# Mutating a minibinder against a MarR-family regulator

The binder covers a patch of β-strands, loops and adjoining helix on a bacterial transcriptional regulator of the MarR family. It meets this surface with its third and fourth helices and the loop between them. All structures and binding effects described here are inferred by computation rather than observed.

Target sequence: MEIFNKLIDSSIAYLVGRTSRSIIKRLTKKFSQSGFDVSYEQWSILVHLYRKDGQTQQELSNIAVKDKAAITRLLNVLEKKNIVLRVPDRNDKRSKLVYLTNKAKEFKTELIAIVEELLEEAEQGISSEEINQCKTTLNKIFLNFEQLDQ

Starting binder sequence: DENEETIKAYEEAIKNASGEDKKLLKKGLKLYKKHAEKASKEDDELYEFIKASRYAVTNDGAFNPEAAQYIVDYLEEQ

Predicted complex (target, then binder):
């Protein structure tokens, strides 16, 4: 009973999962209300490309913490939606570079504004110090798993 | 055919573009014409670059100056 209550009430796994689902639900609603045809998973790729265009599929897999097959499937959908295009990598024949289309670049500002609004709502009433400590702790937990998977 | 359709798409994109994008599209069209008929699946790399060049102009809003420059740089070396 005590271990089960910890799994429900205070476990990092449960709290992170619930928080993640809440964020996804809220963001999905905001995208829908704005008329964007972009899922959360697709946004998670786009954010990295908005930061640095022309990344390889492998680089995106590493950054997004997704296996190569999952990245390939997401990129296929994004390409069909005319959101990305892929070009052969001259330096690695097994790789492709991923670029945003101008269509994707045209709605960058509005998508980012929606995400900024989400973050403001999520952080309301929480000090910058608490938010920064939370980020630090989450990164440490992530790195523990990365080290174990090596 | 697919090459004629792509050439028309390039010409329309050039007409609607200005500045550095227009210059890049003009160079892209010249290089597309030079290489497109010779591209085959046997030369996977050239074929894939020609395919990317077609995609960039025949799909509404697909153009990206950085991608276009990358394609142009490759095709100039061919």
């Amino acid at each position: 009973m005590e271990i089960f209550n910890k799994l429900i009430d205070s476990s990092i796994a449960y709290l992170v999962g619930r928080t993640s689902r809440s964020i996804i639900k809220r963001l999905t609603k905001k995208f829908s209300q704005s008329g964007f045809d972009v899922s959360y998973e697709q946004w998670s790729i786009l954010v990295h490309l908005y930061r640095k265009d022309g990344q390889t599929q492998q680089e995106l897999s590493n950054i997004a913490v997704k296996d190569k097959a999952a990245i390939t499937r997401l990129l296929n959908v994004l390409e069909k939606k005319n959101i990305v295009l892929r070009v052969p990598d001259r330096n690695d024949k097994r790789s492709k570079l991923v670029y945003l289309t101008n269509k994707a670049k045209e709605f960058k500002t509005e998508l980012i504004a929606i995400v900024e609004e989400l973050l403001e709502e999520a952080e309301q009433g929480i000090s910058s110090e608490e938010i920064n400590q939370c980020k630090t702790t989450l990164n440490k937990i992530f790195l523990n798993f990365e080290q174990l998977d090596q | 055919d697919e090459n004629e359709e792509t050439i028309k798409a390039y010409e329309e994109a050039i007409k609607n573009a200005s500045g550095e994008d227009k210059k890049l599209l003009k160079k892209g069209l010249k290089l597309y014409k030079k290489h497109a008929e010779k591209a085959s699946k046997e030369d996977d790399e050239l074929y894939e670059f020609i395919k990317a060049s077609r995609y960039a102009v025949t799909n509404d809003g697909a153009f990206n100056p950085e991608a276009a420059q990358y394609i142009v740089d490759y095709l100039e070396e061919q």

Each step mutates the working design, the best binder so far, and is judged against it.

## Step 1: E48G/A52Q/G61L/E77M

The binder's Glu48 and Glu77 form salt bridges with the target's Lys96 and Arg90. Ala52 rests on target Val87, and the Gly61 backbone hydrogen-bonds to target Asn102 and Lys103. Together, these mutations are predicted to be very detrimental to binding. No reliable pose emerges, perhaps because both salt bridges lose their acids.

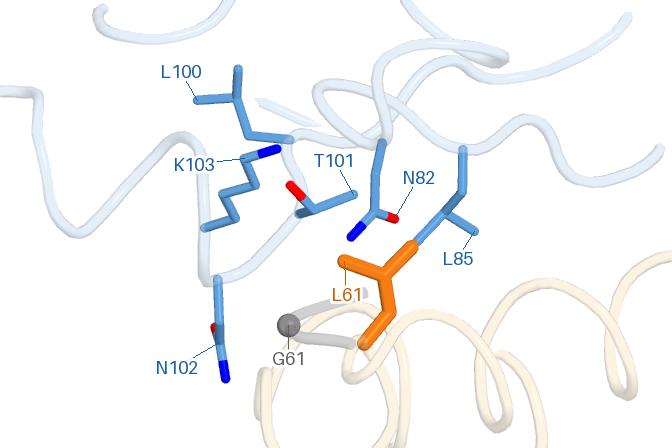
G61L overlaid on the earlier pose near target Asn102 and Lys103, with the old side chain gray, the new one orange and target residues blue. Each close-up shows one of several predicted models, with close polar atoms joined by dashes; only those that persist from model to model count as bonds in the text.

## Step 2: E45Q/E48N/F49W/E66L

In helix 3, Glu45 grazes the target, Glu48 pairs with its Lys96, and Phe49 covers its Val87, Pro88 and Arg90. In helix 4, Glu66 lies against target Tyr99. The modelled interface is likely much worse than the working design's. The placement is uncertain, but asparagine cannot form a salt bridge and tryptophan may be too bulky.

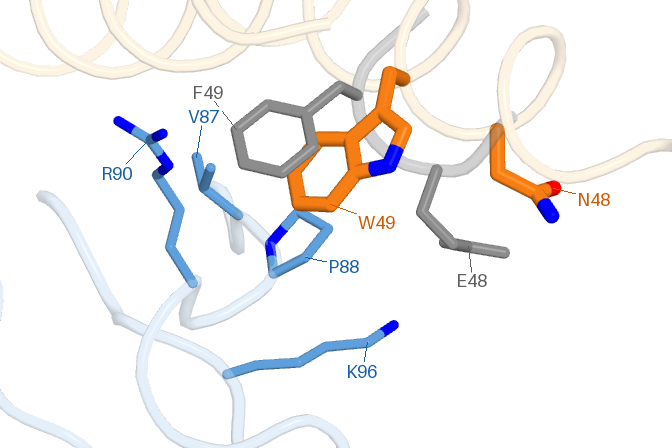
F49W and E48N overlaid on the earlier pose, with target Val87, Pro88, Arg90 and Lys96.

## Step 3: A62S/A67V/Y70N/I71R

Loop residue Ala62 makes only light contact. Along helix 4, Ala67 meets target Leu85 and Tyr99, Tyr70 meets Val87, Arg90 and Leu97, and Ile71 meets Val87. The variant is predicted to bind far less avidly. It has no dependable pose; polar side chains probably suit this largely hydrophobic patch poorly.

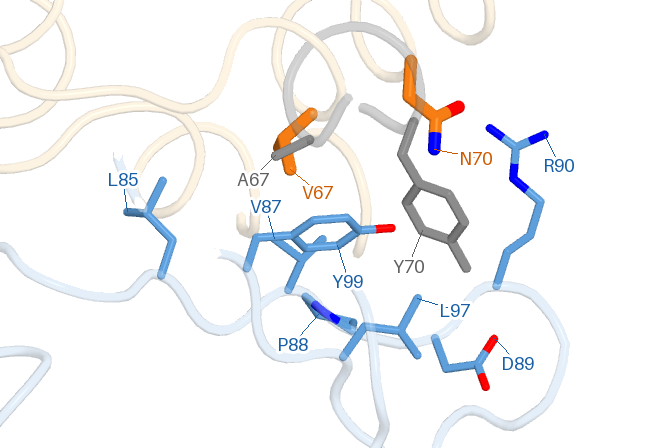
Y70N and A67V beside target Leu85, Val87, Arg90, Leu97 and Tyr99.

## Step 4: Y55H/Y70V/Y74K

The binder's Tyr55 hydrogen-bonds to target Glu79 and Asn82, while Tyr70 and Tyr74 both lean on target Arg90. The modelled association is strongly disfavored relative to the working design. The geometry is unresolved, but helix 4 loses aromatic surface, and Lys74 may repel the arginine.

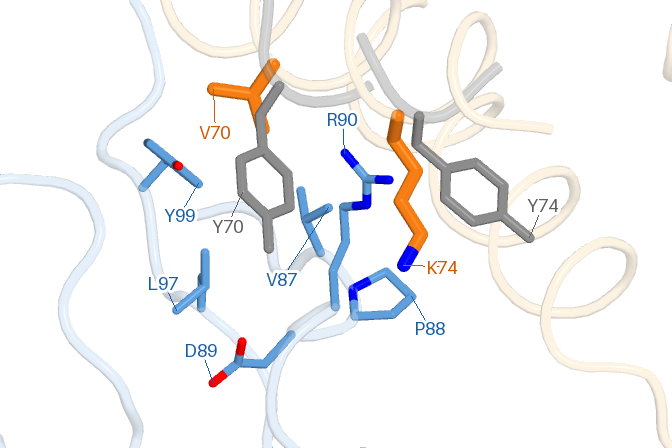
Y70V and Y74K overlaid on the earlier pose, with target Val87, Arg90 and Leu97.

## Step 5: E45R/E48V/G61S/F63M

Glu45 is peripheral, Glu48 bridges to target Lys96, and the backbones of Gly61 and Phe63 bond to target Asn102. These mutations seem to leave predicted affinity much lower. No convincing complex forms. Removing acids and adding an arginine plausibly clashes with this basic part of the target.

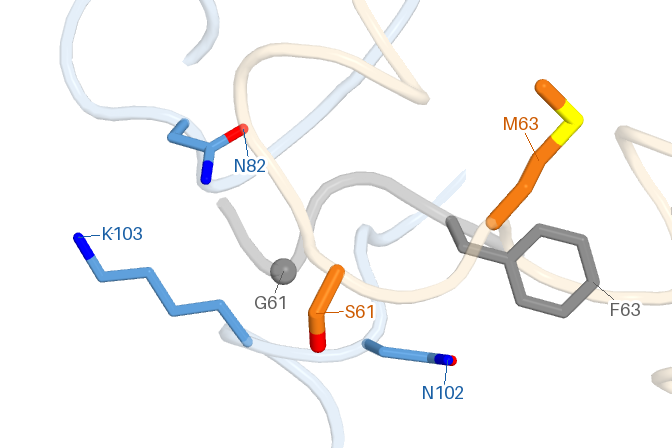
G61S and F63M overlaid on the earlier pose, with target Asn82, Asn102 and Lys103.

## Step 6: E48A/E66L/Y70W

Besides its salt bridge, Glu48 touches target Pro88. Glu66 sits near the target's like-charged Asp53, and Tyr70 hydrogen-bonds to the backbone of target Arg90. With these mutations, the binder is expected to bind much less tightly. The pose is doubtful, and any relief of repulsion may be outweighed by losing the acid at 48 or the tyrosine hydroxyl.

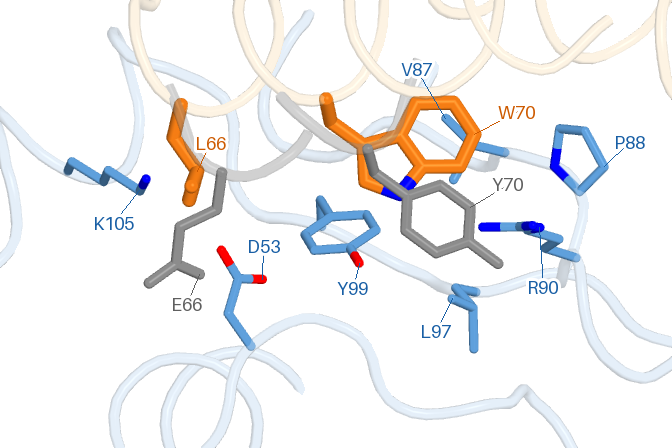
Y70W and E66L among target Asp53, Arg90, Leu97 and Tyr99.

## Step 7: N59L/I71L/Y74K

Loop residue Asn59 brushes target Asn82, while Ile71 and Tyr74 rest on target Val87 and Arg90. This combination is predicted to harm binding severely. The model cannot place the binder reliably. Lysine beside arginine is again a suspect, although the leucines may contribute.

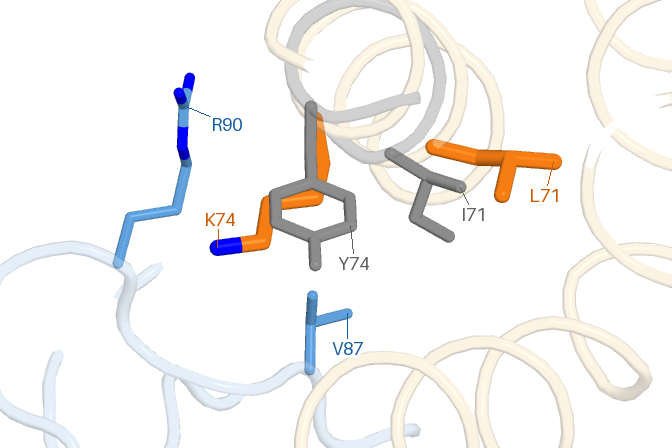
I71L and Y74K overlaid on the earlier pose, with target Val87 and Arg90.

## Step 8: Y10F/H35F/A62D/E66D

Tyr10 and His35, in helices 1 and 2, make no lasting target contact. Ala62 skims target Thr101 and Asn102, and Glu66 touches target Tyr99. The modelled interface is likely worse than the working design's. No trustworthy pose results; a charge at 62 may sit badly so close to the target.

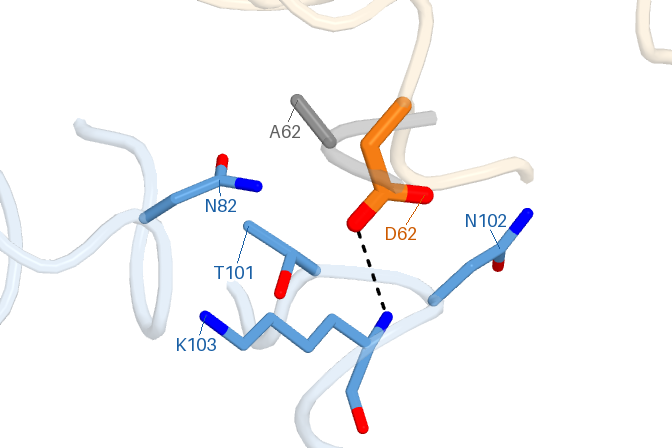
A62D beside target Asn82, Thr101, Asn102 and Lys103.

## Step 9: E48I/A62H

The binder's Glu48 pairs with target Lys96, and Ala62 lies lightly against target Asn82 and Thr101. The variant is expected to bind far less avidly. Its position is unsettled. Isoleucine forfeits the salt bridge, and histidine may crowd the loop.

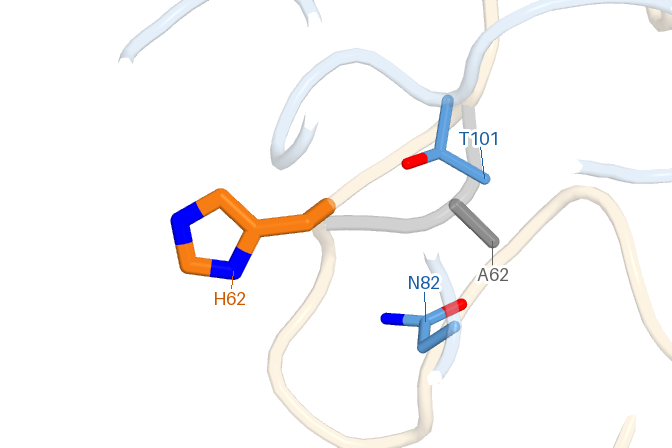
A62H overlaid on the earlier pose, with target Asn82 and Thr101.

## Step 10: Y55F/F63N/E66Q/E77L

Tyr55 bonds to target Glu79 and Asn82, and the Phe63 backbone to target Asn102. Glu66 touches target Tyr99, and Glu77 pairs with target Arg90. Association is predicted to be heavily disfavored. With no firm pose, the cause is unclear, though losing the Arg90 salt bridge is a candidate.

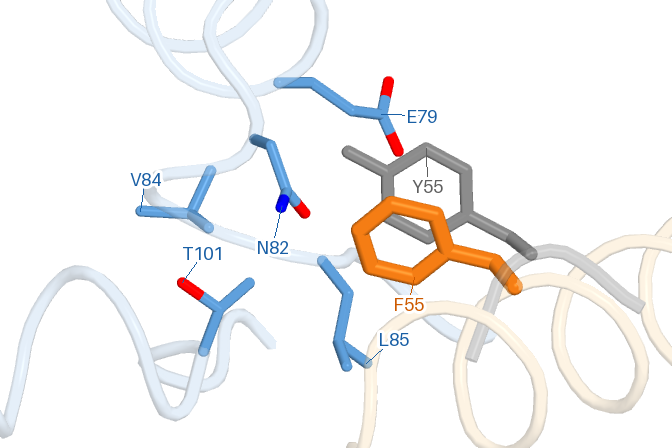
Y55F beside target Glu79, Asn82 and Leu85.

## Step 11: F49L/A52V

On helix 3, Phe49 spans target Val87, Pro88 and Arg90, and Ala52 touches Val87. The pair appears to leave predicted affinity higher, and it enters the working design.

Leu49 keeps only Pro88, and Val52 meets target Leu85. The binder's Tyr74 gains target Pro88 and Asp89, and Glu45 pairs with target Lys93, while some contacts of Tyr55, Phe63 and Asn64 lapse. Shifting hydrophobic bulk along the helix may let both helices seat better.

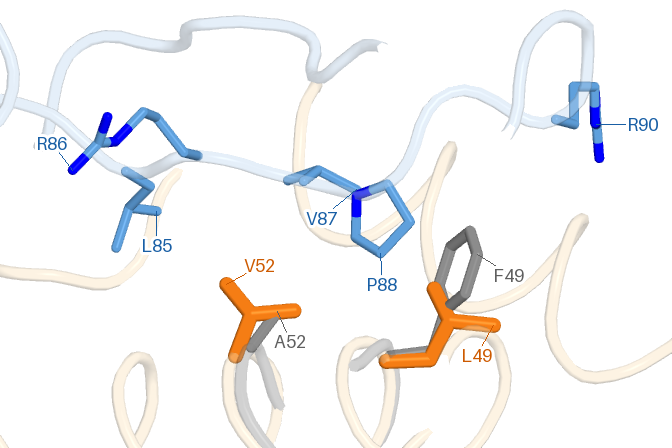
F49L and A52V against target Leu85, Val87, Pro88 and Arg90.

## Step 12: E48D/Y55I/A56S

Glu48 contacts target Pro88 and Lys96, Tyr55 contacts target Asn82 and Leu85, and Ala56 has no steady partner. With these mutations, the binder is expected to bind more tightly, so all three are carried forward.

Asp48 preserves both contacts, suggesting that charge matters more than length. Ile55 and Ser56 merely graze Leu85. Val52 gains target Val87, while Phe63 loses its backbone bond to target Asn102. A smaller residue at 55 may let helix 3 settle, but no mutation is isolated.

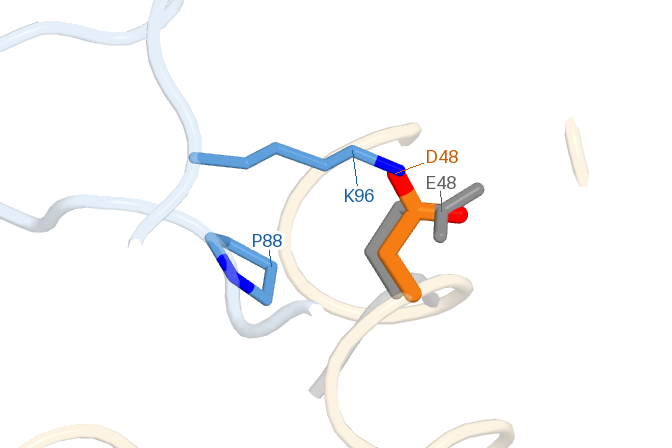
E48D beside target Pro88 and Lys96.

## Step 13: V52I/Y74A

Val52 sits on target Leu85 and Val87, and Tyr74 covers the target's loop from Pro88 to Arg90. The pair is predicted to be highly detrimental to binding. Ile52 retains only Leu85, and Ala74 only Arg90. The thinner packing at both sites probably accounts for the drop.

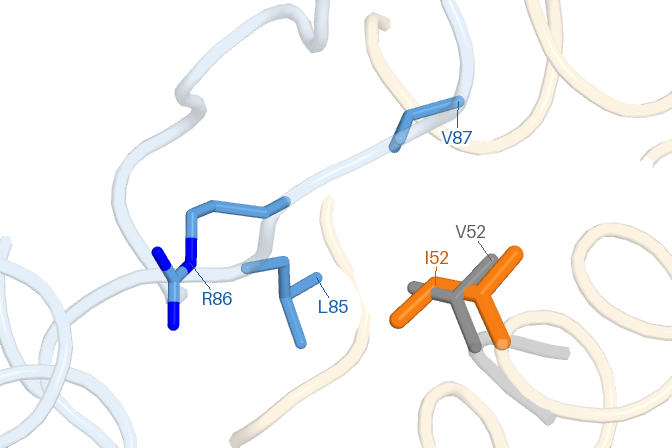
V52I beside target Leu85, Arg86 and Val87.

## Step 14: E45Y/L49F/N59P/A62D

Glu45 pairs with target Lys93, Leu49 rests on target Pro88, and Asn59 and Ala62 lightly touch target Asn82. The predicted interface is likely far worse than the working design's. No credible pose remains. Proline could distort the loop, aspartate could crowd it, and phenylalanine may no longer fit beside Val52.

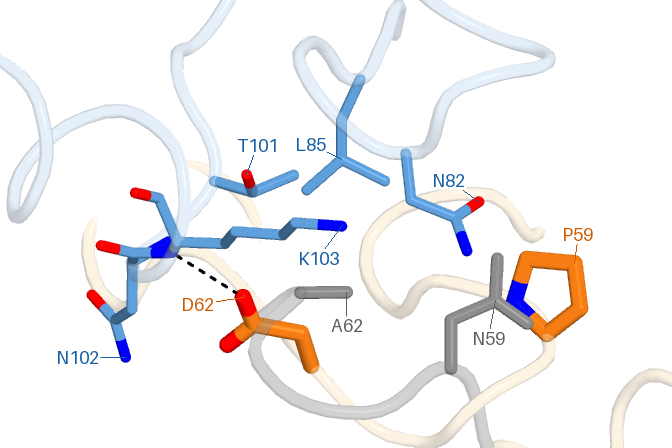
A62D and N59P near target Asn82, Thr101 and Asn102.

## Step 15: A62S/E66F/Y70W/E77L

Ala62 skims target Thr101, Glu66 touches target Tyr99, Tyr70 hydrogen-bonds to target Asp89 and Arg90, and Glu77 pairs with Arg90. The variant is predicted to bind much less avidly. Its docking is uncertain, plausibly because the hydroxyl and acid that hold the Arg90 loop are both gone.

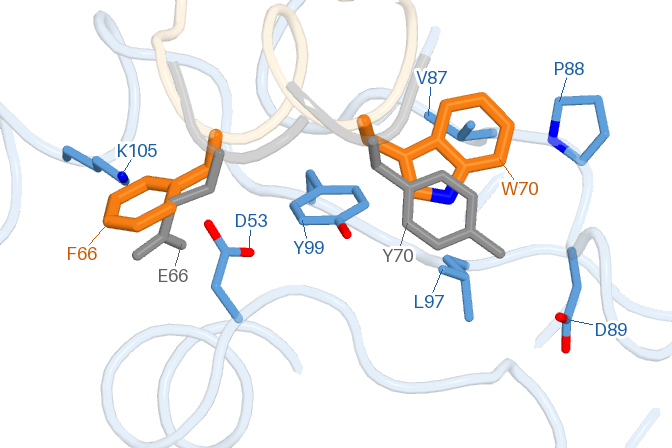
Y70W and E66F overlaid on the earlier pose, with target Asp53, Asp89, Leu97 and Tyr99.

## Step 16: H35F/E45T/G61D/F63Y

His35 has no stable contact, and Glu45 pairs with target Lys93. The Gly61 backbone bonds to target Asn102 and Lys103, and Phe63 grazes Asn102. The modelled association is favored over the working design, which takes up all four mutations.

Asp61 keeps the backbone bonds, adds a side-chain hydrogen bond to Asn102 and packs against both residues, despite the target's nearby Glu106. The binder's Asn59 now bonds to target Asn82, and Ala62 engages target Thr101 and Asn102. Thr45 gives up the salt bridge, Tyr63 makes little contact, and Phe35 none that lasts. A better-anchored loop is the likeliest explanation, though the credit cannot be divided.

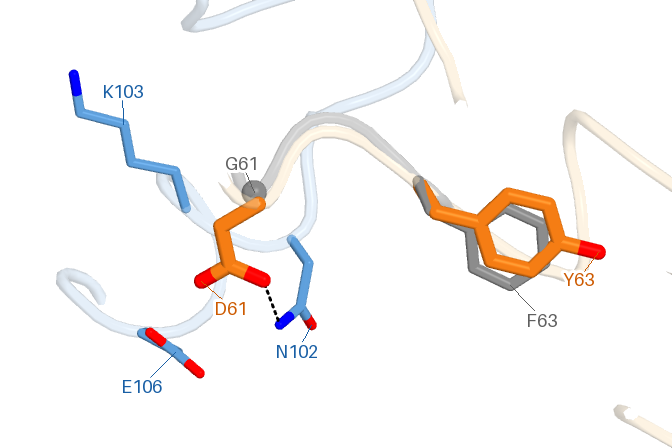
G61D and F63Y beside target Asn102, Lys103 and Glu106.

## Step 17: D61G/A62E/Y70W/D73S

Asp61 and Ala62 both bond to target Asn102, Tyr70 lies across target Val87, Arg90 and Leu97, and Asp73 grazes Arg90. These mutations seem to leave predicted affinity far lower. No secure pose is found, possibly because the loop anchor and the Tyr70 site are disturbed together.

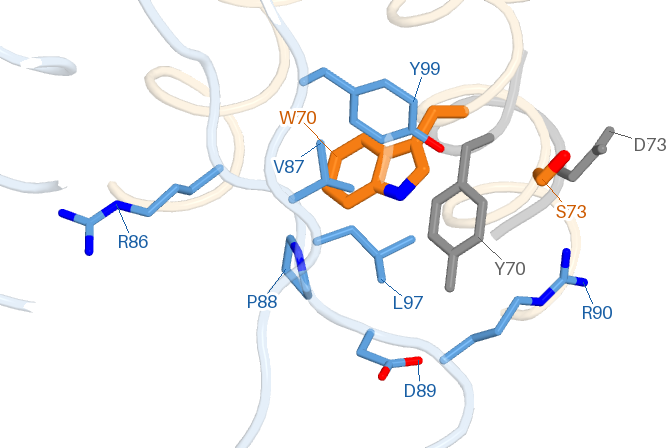
Y70W and D73S overlaid on the earlier pose, with target Val87, Arg90 and Leu97.

## The final design

The best design comes from step 16 and carries H35F/E45T/E48D/F49L/A52V/Y55I/A56S/G61D/F63Y. It has a confidently modelled interface and is predicted to bind far better than the starting binder.

Final binder sequence: DENEETIKAYEEAIKNASGEDKKLLKKGLKLYKKFAEKASKEDDTLYDLIKVSRISVTNDDAYNPEAAQYIVDYLEEQ

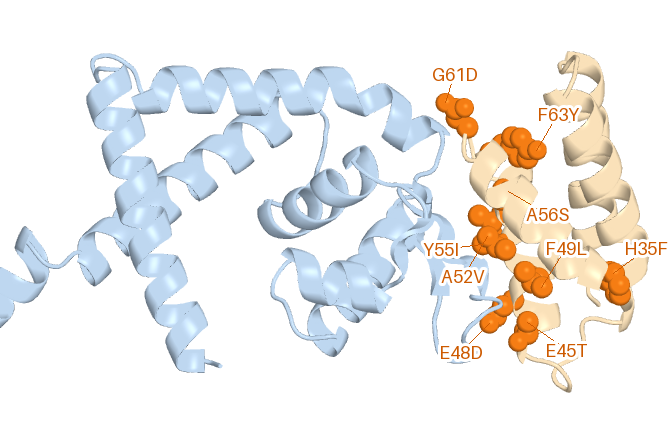
The final complex, with the target pale blue, the binder pale orange and side chains that differ from the start as orange spheres.

## What the target wants

The predictions favor medium-sized aliphatic side chains on helix 3, with Leu49 and Val52 covering the target's Leu85, Val87 and Pro88. On helix 4, they favor small Ala67 against target Tyr99, Ile71 against Val87, and tyrosines at 70 and 74 around the Arg90 loop. Acids at binder positions 48 and 77 answer target Lys96 and Arg90.

In the binder's loop, they favor Asp61 and a small Ala62 against target residues Thr101 to Lys103. Asn59 and the Asp60 backbone bond to target Asn82, and Asn64 to target Asp53 and Leu100.

The predictions argue against neutralizing position 48 or 77, enlarging Ala62, or replacing Tyr70 or Tyr74. Every variant that alters Glu66 also fares worse, despite its like-charged neighbor on the target. Because all the mutations come in groups, these preferences are inferred from recurring patterns rather than established one residue at a time.